Mutating a nanobody against Apibacter 7,8-dihydroneopterin aldolase

The target, 7,8-dihydroneopterin aldolase from Apibacter (possibly one domain of it): MEKIKLKNIRIYANHGCMAEEAKIGSFYLINLTVWMDLKMAGLSDNLTDTVNYGDLTNIIKAQMHKRSNLLENIAHRILFEINLQFPTINKAKISVEKINPPVNADLDTVKVTFKKKFN

The starting binder, a 120-residue nanobody: QVQLQESGGGLVQAGGSLRLSCAASGSIFNIYAMGWYRQAPGKQRELVAAILISGDELYANSVKGRFTISRDNAANTVYLQMNSLKPEDTAVYYCNVDALRATGEFYNYWGQGTQVTVSS

Predicted complex (target, then binder):
């Protein structure tokens, strides 16, 4: 089954449960893969036979601007919203990566990854 | 094992209302998301509404303002209140649940479906 991959979408947002995180945001990297039948689009050259990756980017941006306490919540909201708007997508995989998180540890990022079958 | 039992489907006239329920039973530690999908003949199954453990509710544009999803966490039950029903709402409605089993495994569960038929 064919796929569309959106790599390293960079977004600034204010997620997390700490008060400091509401004031001082972080950069996030979003990676999205969607699986769907793309044979018709490849033959027809018609946008209605595929998913516009600009529309996928807009969903990600909109959900990333809704504050969540957990990266897991953000990831699931994006997956459900994609499922709502694009019934022809069979499966999606998302990762949400928070750069330089405010944890008491010396690490670069925290990333969560989820896959969801829509059918 | 986890089992889903849908109920509340049936035949209703356009403009009418139905309330679907789905009870999850079995070896469940927690339910993280519950939702309703529907499939009309010859069409793909589509997500209608979902409710996350966070309280976030999501609705397809075609049902916003007419359908309301809710959950009873103590009963492990999700509801779909369907008002102002239209013939295009005719479909088999499926409950879908993302759960953590008592054995520590996450799993996605499907119900067997309940028929909703809206006559004009």
């Amino acid at each position: 089954m064919e796929k569309i991959k959106l790599k390293n979408i960079r977004i600034y947002a204010n997620h997390g449960c700490m008060a400091e995180e509401a004031k001082i945001g972080s950069f996030y990297l979003i990676n999205l893969t969607v699986w769907m039948d793309l044979k018709m689009a490849g033959l027809s050259d018609n946008l209605t036979d595929t998913v516009n990756y600009g529309d996928l980017t807009n969903i990600i941006k909109a959900q990333m601007h809704k504050r969540s306490n957990l990266l897991e919540n953000i990831a699931h909201r994006i997956l459900f919203e994609i499922n709502l708007q694009f019934p022809t997508i069979n499966k999606a995989k998302i990762s949400v990566e928070k750069i330089n998180p405010p944890v008491n540890a010396d690490l670069d990022t925290v990333k969560v990854t989820f896959k969801k079958k829509f059918n | 094992q986890v089992q889903l039992q849908e109920s509340g489907g049936g035949l209703v006239q356009a403009g009418g209302s139905l309330r679907l329920s789905c009870a999850a039973s079995g070896s469940i530690f927690n339910i993280y998301a519950m939702g309703w999908y529907r499939q009309a003949p010859g069409k793909q199954r589509e997500l209608v509404a979902a409710i996350l453990i966070s309280g976030d509710e999501l609705y397809a544009n075609s049902v916003k303002g007419r359908f309301t999803i809710s959950r009873d966490n103590a009963a492990n039950t999700v509801y779909l209140q369907m008002n102002s029903l239209k013939p295009e709402d005719t479909a088999v409605y499926y409950c879908n649940v993302d759960a953590l089993r008592a054995t520590g495994e996450f799993y996605n569960y499907w119900g067997q479906g309940t028929q909703v038929t809206v006559s004009s």

The site centered on a target helix running through Asn73, Arg77, Phe80, Asn83 and Leu84. The nanobody's Ala33, Leu47, Ala50, Leu52 and Leu58 gathered around target Phe80. At the edges, binder Ser54 and Asp56 hydrogen-bonded to target Asn73, while binder Asp56 and Asp98 formed salt bridges with target Arg77 and Lys116, respectively.

Numbering is sequential along each chain and follows no antibody scheme. All structures were computed, and every binding verdict is a prediction from a modeled interface rather than a measurement.

1. L58G with Y59R, both in CDR2, ranked worse than the starting design, which remained the running best. Binder Leu58 had lain against target Phe80, Glu81 and Leu84, while Tyr59 only grazed Leu84. The variant could not be placed reliably. Glycine removes a hydrophobic side chain from that patch, a plausible cost, though the arginine may have contributed.

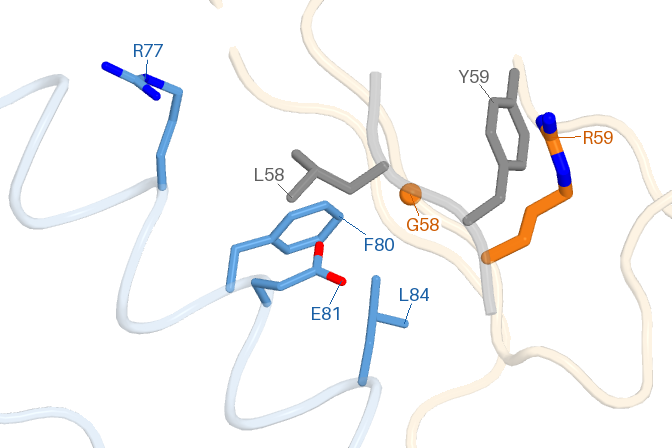
L58G and Y59R near target Arg77, Phe80, Glu81 and Leu84, with old side chains gray, new ones orange and target residues blue. The close-ups each come from a single predicted structure, whose polar contacts are dashed; some don't hold up in repeat predictions, and the text doesn't count them.

2. For A33G with D98Q, the predicted effect was negative, and both were dropped. Binder Ala33 in CDR1 had touched target Phe80, and Asp98 in CDR3 had paired with target Lys116. No dependable pose emerged, perhaps because the mutations removed both the methyl group and the negative charge behind those contacts.

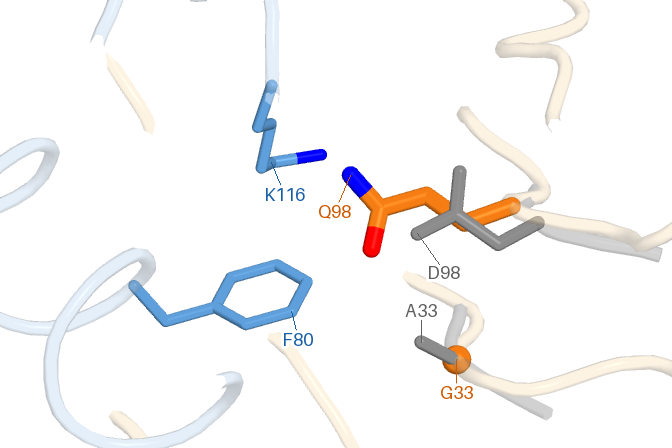
D98Q and A33G near target Phe80 and Lys116, with the variant laid onto the earlier pose.

3. Y32V with F106Y improved predicted binding and became the running best. Neither old side chain had held a steady contact. Now Val32 in CDR1 rested against target His76, and Tyr106 in CDR3 hydrogen-bonded to His76 while nestling among His76, Phe80, Lys115 and Lys116. The backbones of binder Tyr106 and Gly104 bonded to that of target Lys115, and binder Leu100 met target Phe114, although binder Leu47 lost Phe80 and Leu58 lost Leu84. The added hydroxyl and the smaller residue at 32 may together have let CDR3 settle along the target's strand.

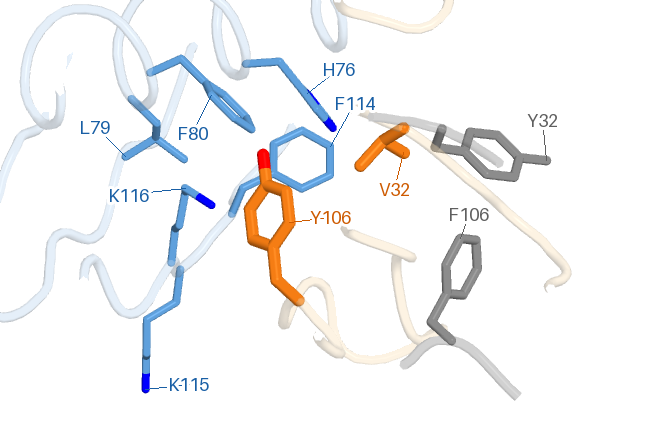
F106Y and Y32V near target His76, Leu79, Phe80, Phe114, Lys115 and Lys116, with the old binder laid onto the new pose.

4. I31L in CDR1 and A99K in CDR3 ranked far better, and both were carried forward. Neither position touched the target steadily before or after. Elsewhere, framework Tyr37 gained contact with target Asn119, and binder Tyr106 stopped leaning on target Lys115. These small shifts did not explain so large a gain, though an effect on loop shape was possible.

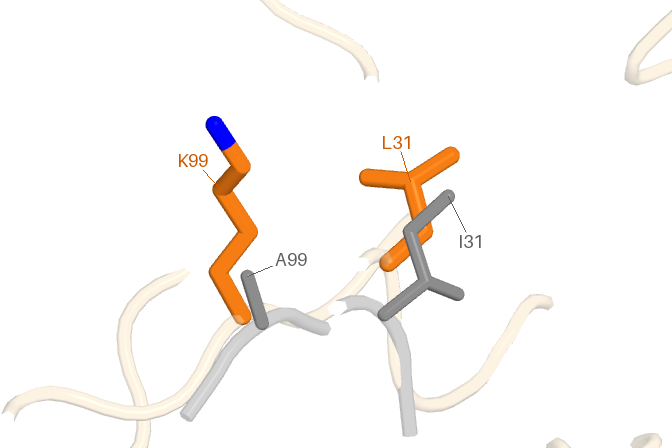
I31L and A99K, with no target residue close enough to be drawn.

5. With I28L in CDR1 and T103S in CDR3, the predicted effect was positive, making this the running best. Old and new side chains alike lacked steady target contacts. In the new model, binder Val32 sat against target His76 and Asp98 against Phe80, while binder Asp56 lost its salt bridge to target Arg77. Any benefit was presumably indirect.

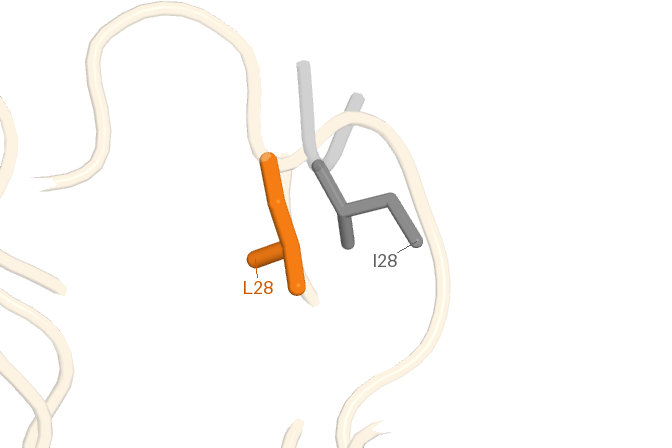
I28L, with no target residue close enough to be drawn.

6. I53T with D98A sharply reduced predicted binding and was discarded. Binder Ile53 in CDR2 had made no steady target contact, whereas Asp98 had adjoined target Phe80. The variant found no convincing placement. Alanine took away a carboxylate near target Lys116, but threonine could also have disturbed CDR2.

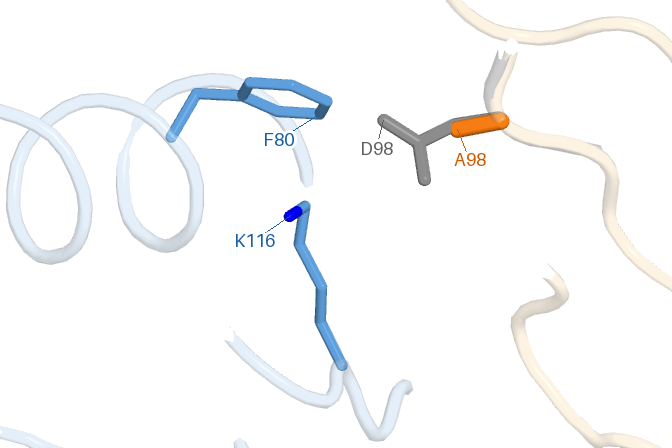
D98A near target Phe80 and Lys116, with the variant laid onto the earlier pose.

7. L58I with L100Y ranked worse than the running best and was not kept. Binder Ile58 still covered target Phe80 and Leu84, and Tyr100 met target Phe114 as leucine had. Binder Asp56 regained its bridge to target Arg77 and Tyr106 its contact with Lys115, while framework Trp110 lost target Asn119. With the mutated positions keeping their partners, the contacts gave no clear reason for the decline.

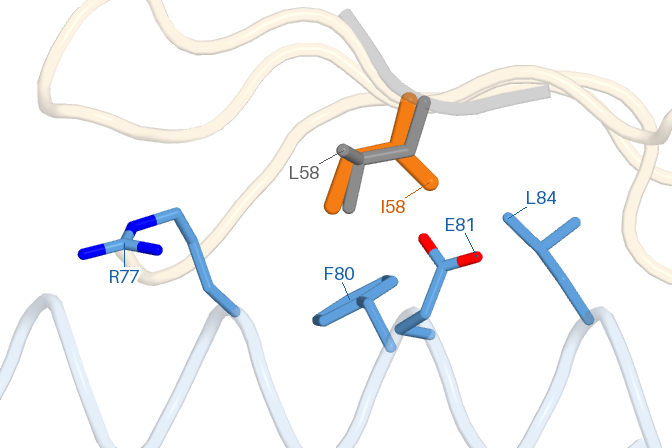
L58I near target Arg77, Phe80, Glu81 and Leu84.

8. V32I with D98E reduced predicted binding, so the running best stood. Binder Ile32 reached target Phe80 as well as His76, and Glu98 kept Phe80 while forming a salt bridge to target Lys116. Binder Glu105 also picked up target Lys115. The extra contacts brought no benefit, possibly because lengthening both side chains crowded the space around Phe80.

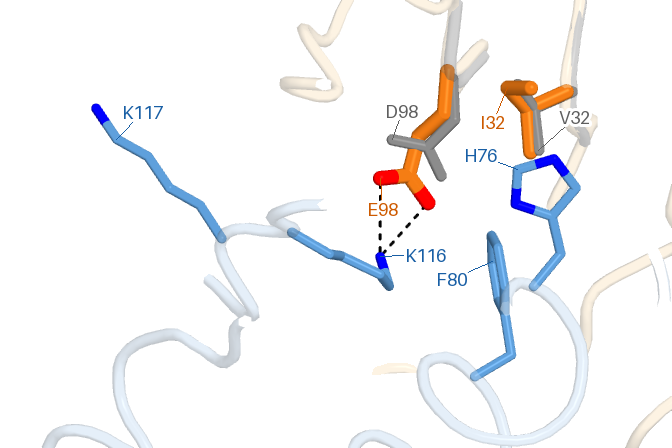
D98E and V32I near target His76, Phe80, Lys116 and Lys117.

9. For D56N with Y106W, the predicted effect was strongly negative, and neither was retained. Binder Asp56 had bridged to target Lys66 and hydrogen-bonded to Asn73. Binder Tyr106 had fitted among target His76, Leu79, Phe80 and Lys116, bonding to His76 and the Lys115 backbone. The variant had no trustworthy pose. Asparagine cannot form a salt bridge, and tryptophan may have been too bulky for the tyrosine's niche.

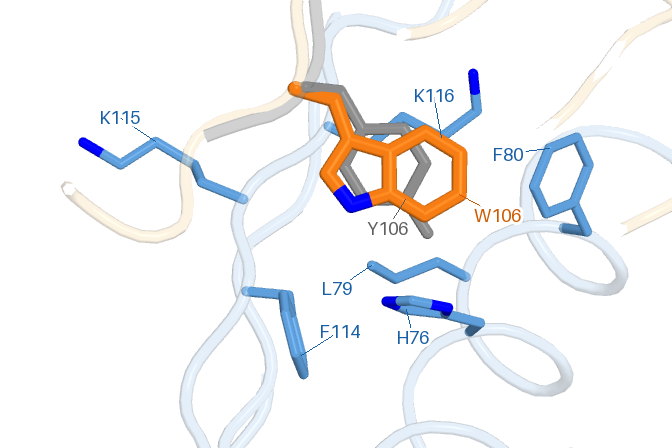
Y106W near target His76, Leu79, Phe80, Phe114, Lys115 and Lys116.

10. V32K with R101L ranked far worse and was set aside. Binder Lys32 gave up valine's contact with target His76, while position 101 in CDR3 had no steady contact in either form. Framework hydrogen bonds from Tyr37 to target Lys116 and from Gln44 to the target Pro87 backbone also vanished. A long, charged side chain probably suited the spot beside His76 poorly, though R101L could not be excluded as the cause.

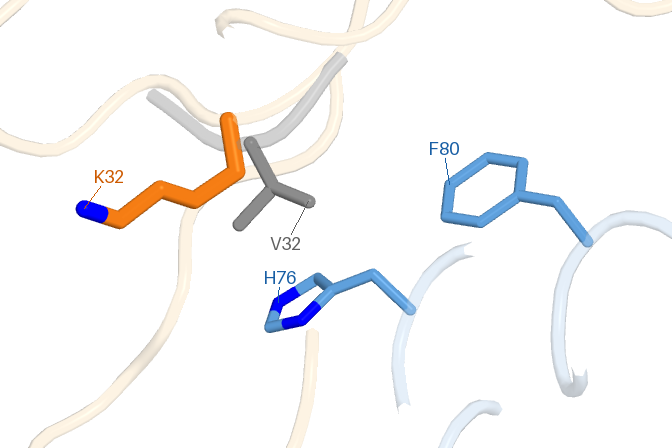
V32K near target His76 and Phe80.

11. Predicted binding was reduced by D56I with L100P, and both were rejected. Binder Ile56 traded the bonds to target Lys66 and Asn73 for packing against Arg77, and Pro100 no longer reached target Phe114. Binder Tyr106 touched target Lys115 but lost its backbone bond there, along with its Phe80 contact. Isoleucine could not satisfy the polar partners, and proline may have bent CDR3 away from the strand.

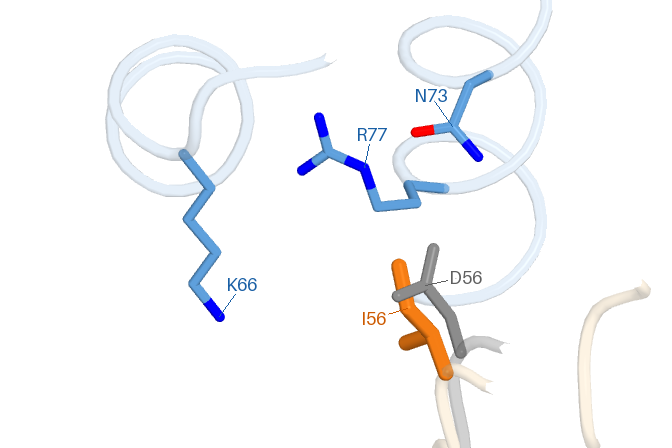
D56I near target Lys66, Asn73 and Arg77.

12. D98H with Y106W ranked far worse, leaving the running best in place. Binder Asp98 and Tyr106 had both bordered target Phe80, and with larger rings at both positions the model offered no reliable arrangement. Crowding was a reasonable guess. The result echoed round 9, although tryptophan again came with another mutation.

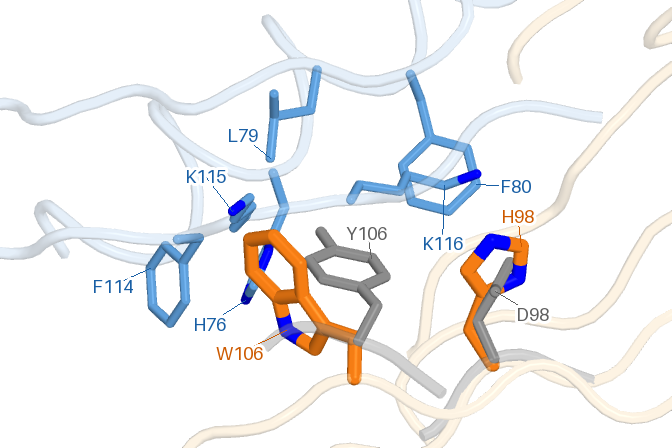
Y106W and D98H near target His76, Leu79, Phe80, Phe114, Lys115 and Lys116, with the variant laid onto the earlier pose.

13. L58F with D98A had a strongly negative predicted effect and went no further. Binder Leu58 had fitted against target Phe80 and Leu84, with Asp98 also beside Phe80, but the variant's position was uncertain. Phenylalanine may have been too large, yet D98A had also been part of the steep drop in round 6 and could have accounted for this one.

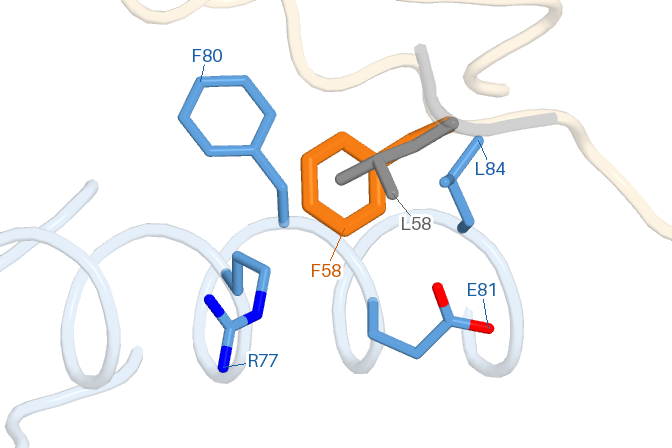
L58F near target Arg77, Phe80, Glu81 and Leu84, with the variant laid onto the earlier pose.

14. L100N with Y106L left predicted binding essentially unchanged, and the running best was retained. Binder Asn100 still touched target Phe114. Leu106 kept the backbone bond to target Lys115 and the contact with Lys116, but lost His76, Leu79 and Phe80. Binder Tyr37 also lost target Asn119. Possibly in compensation, binder Val32 reached target Phe80, Asp56 bridged to Arg77, and Asn108 bonded to the Lys117 backbone. The tyrosine's ring and hydroxyl thus appeared dispensable in this combination.

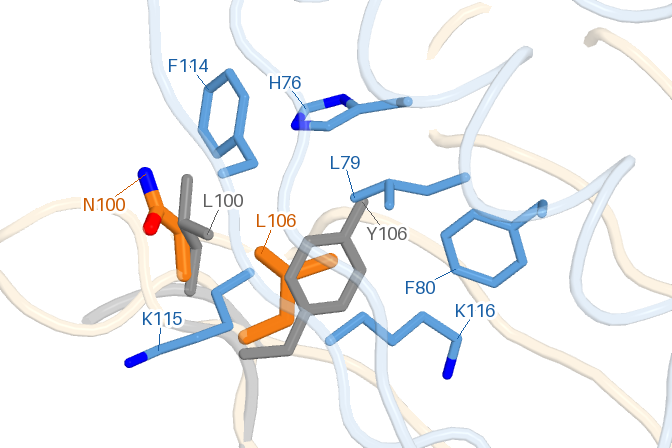
Y106L and L100N near target His76, Leu79, Phe80, Phe114, Lys115 and Lys116.

15. S54H with Y59M, both in CDR2, greatly reduced predicted binding and was not adopted. Binder Ser54 had hydrogen-bonded to target Asn73, which His54 merely brushed. Met59, like the tyrosine, hardly reached target Leu84. Binder Asp56 regained target Arg77, but Tyr37 lost Asn119 and Gln44 lost its bond to Pro87. The imidazole may have been too big to reproduce serine's short-range bond.

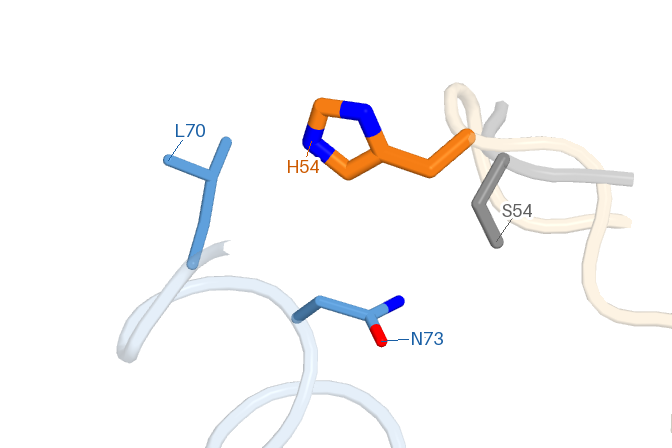
S54H near target Leu70 and Asn73.

16. V32P with A50G ranked far worse, and both mutations were dropped. Binder Val32 had rested on target His76 and Ala50, in CDR2, on Phe80. No credible pose was found afterward. Proline restricts the backbone and removes its amide hydrogen, while glycine loosens it and leaves a gap, so either could have upset the fit against the helix.

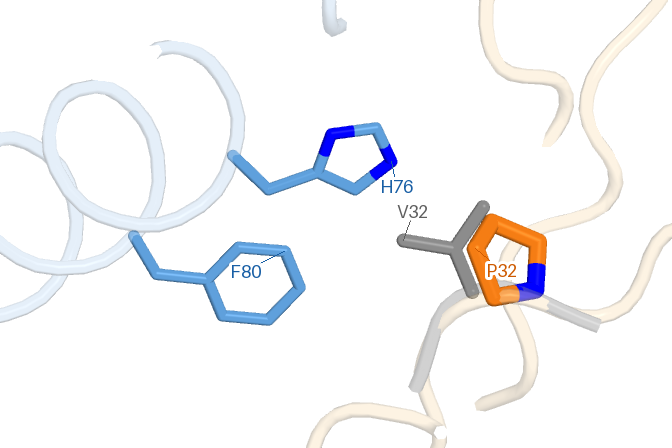
V32P near target His76 and Phe80.

17. With Y59V and D98M, predicted binding was heavily reduced, so the running best held. Binder Val59 lacked even tyrosine's faint touch on target Leu84. Met98 contacted target Asn83 and Leu84 in addition to Phe80, but the nanobody had shifted to a different pose. The hydrophobic methionine may have favored that arrangement, so its extra contacts did not simply add to the old interface.

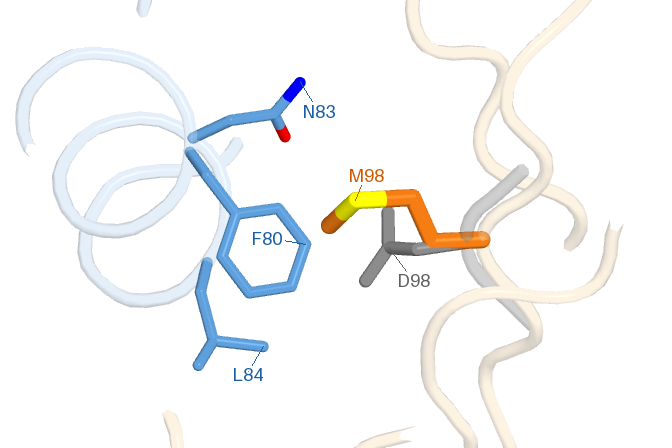
D98M near target Phe80, Asn83 and Leu84, with the old binder laid onto the new pose.

The overall best was the round 5 design, carrying I28L, I31L, Y32V, A99K, T103S and F106Y. It ranked far better than the start, with a moderately confident predicted interface.

Its sequence: QVQLQESGGGLVQAGGSLRLSCAASGSLFNLVAMGWYRQAPGKQRELVAAILISGDELYANSVKGRFTISRDNAANTVYLQMNSLKPEDTAVYYCNVDKLRASGEYYNYWGQGTQVTVSS

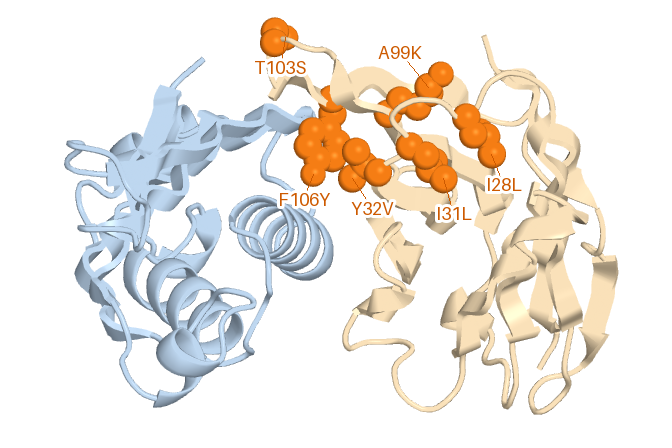
The final complex, with the target pale blue, the binder pale orange and side chains that differ from the start shown as orange spheres.

Since mutations always came in pairs, preferences at single positions remain inferences. The predictions favor covering target Phe80 with compact nonpolar side chains, namely binder Ala33, Ala50, Leu52 and Leu58, with Val32 against target His76. At the polar edge, they favor a small hydrogen-bonding residue at binder 54 and an aspartate at 56, facing target Asn73 and Lys66. Aspartate is also preferred at binder 98, where every variant with a replacement ranked worse.

The predictions further favor CDR3 backbone bonds to target Lys115, with tyrosine at binder 106, or leucine when paired with Asn100. Framework Tyr37, Gln44, Arg45, Leu47 and Trp110 extend the interface across target Asn83, Leu84, Pro87, Lys116 and Asn119. Leu31 with Lys99, and Leu28 with Ser103, are worth keeping despite their lack of steady contacts. The changes to avoid, on this computed evidence, are glycine around target Phe80, proline at binder 32 or 100, lysine at 32, and bulky rings at 54, 58 or 98, along with tryptophan at 106.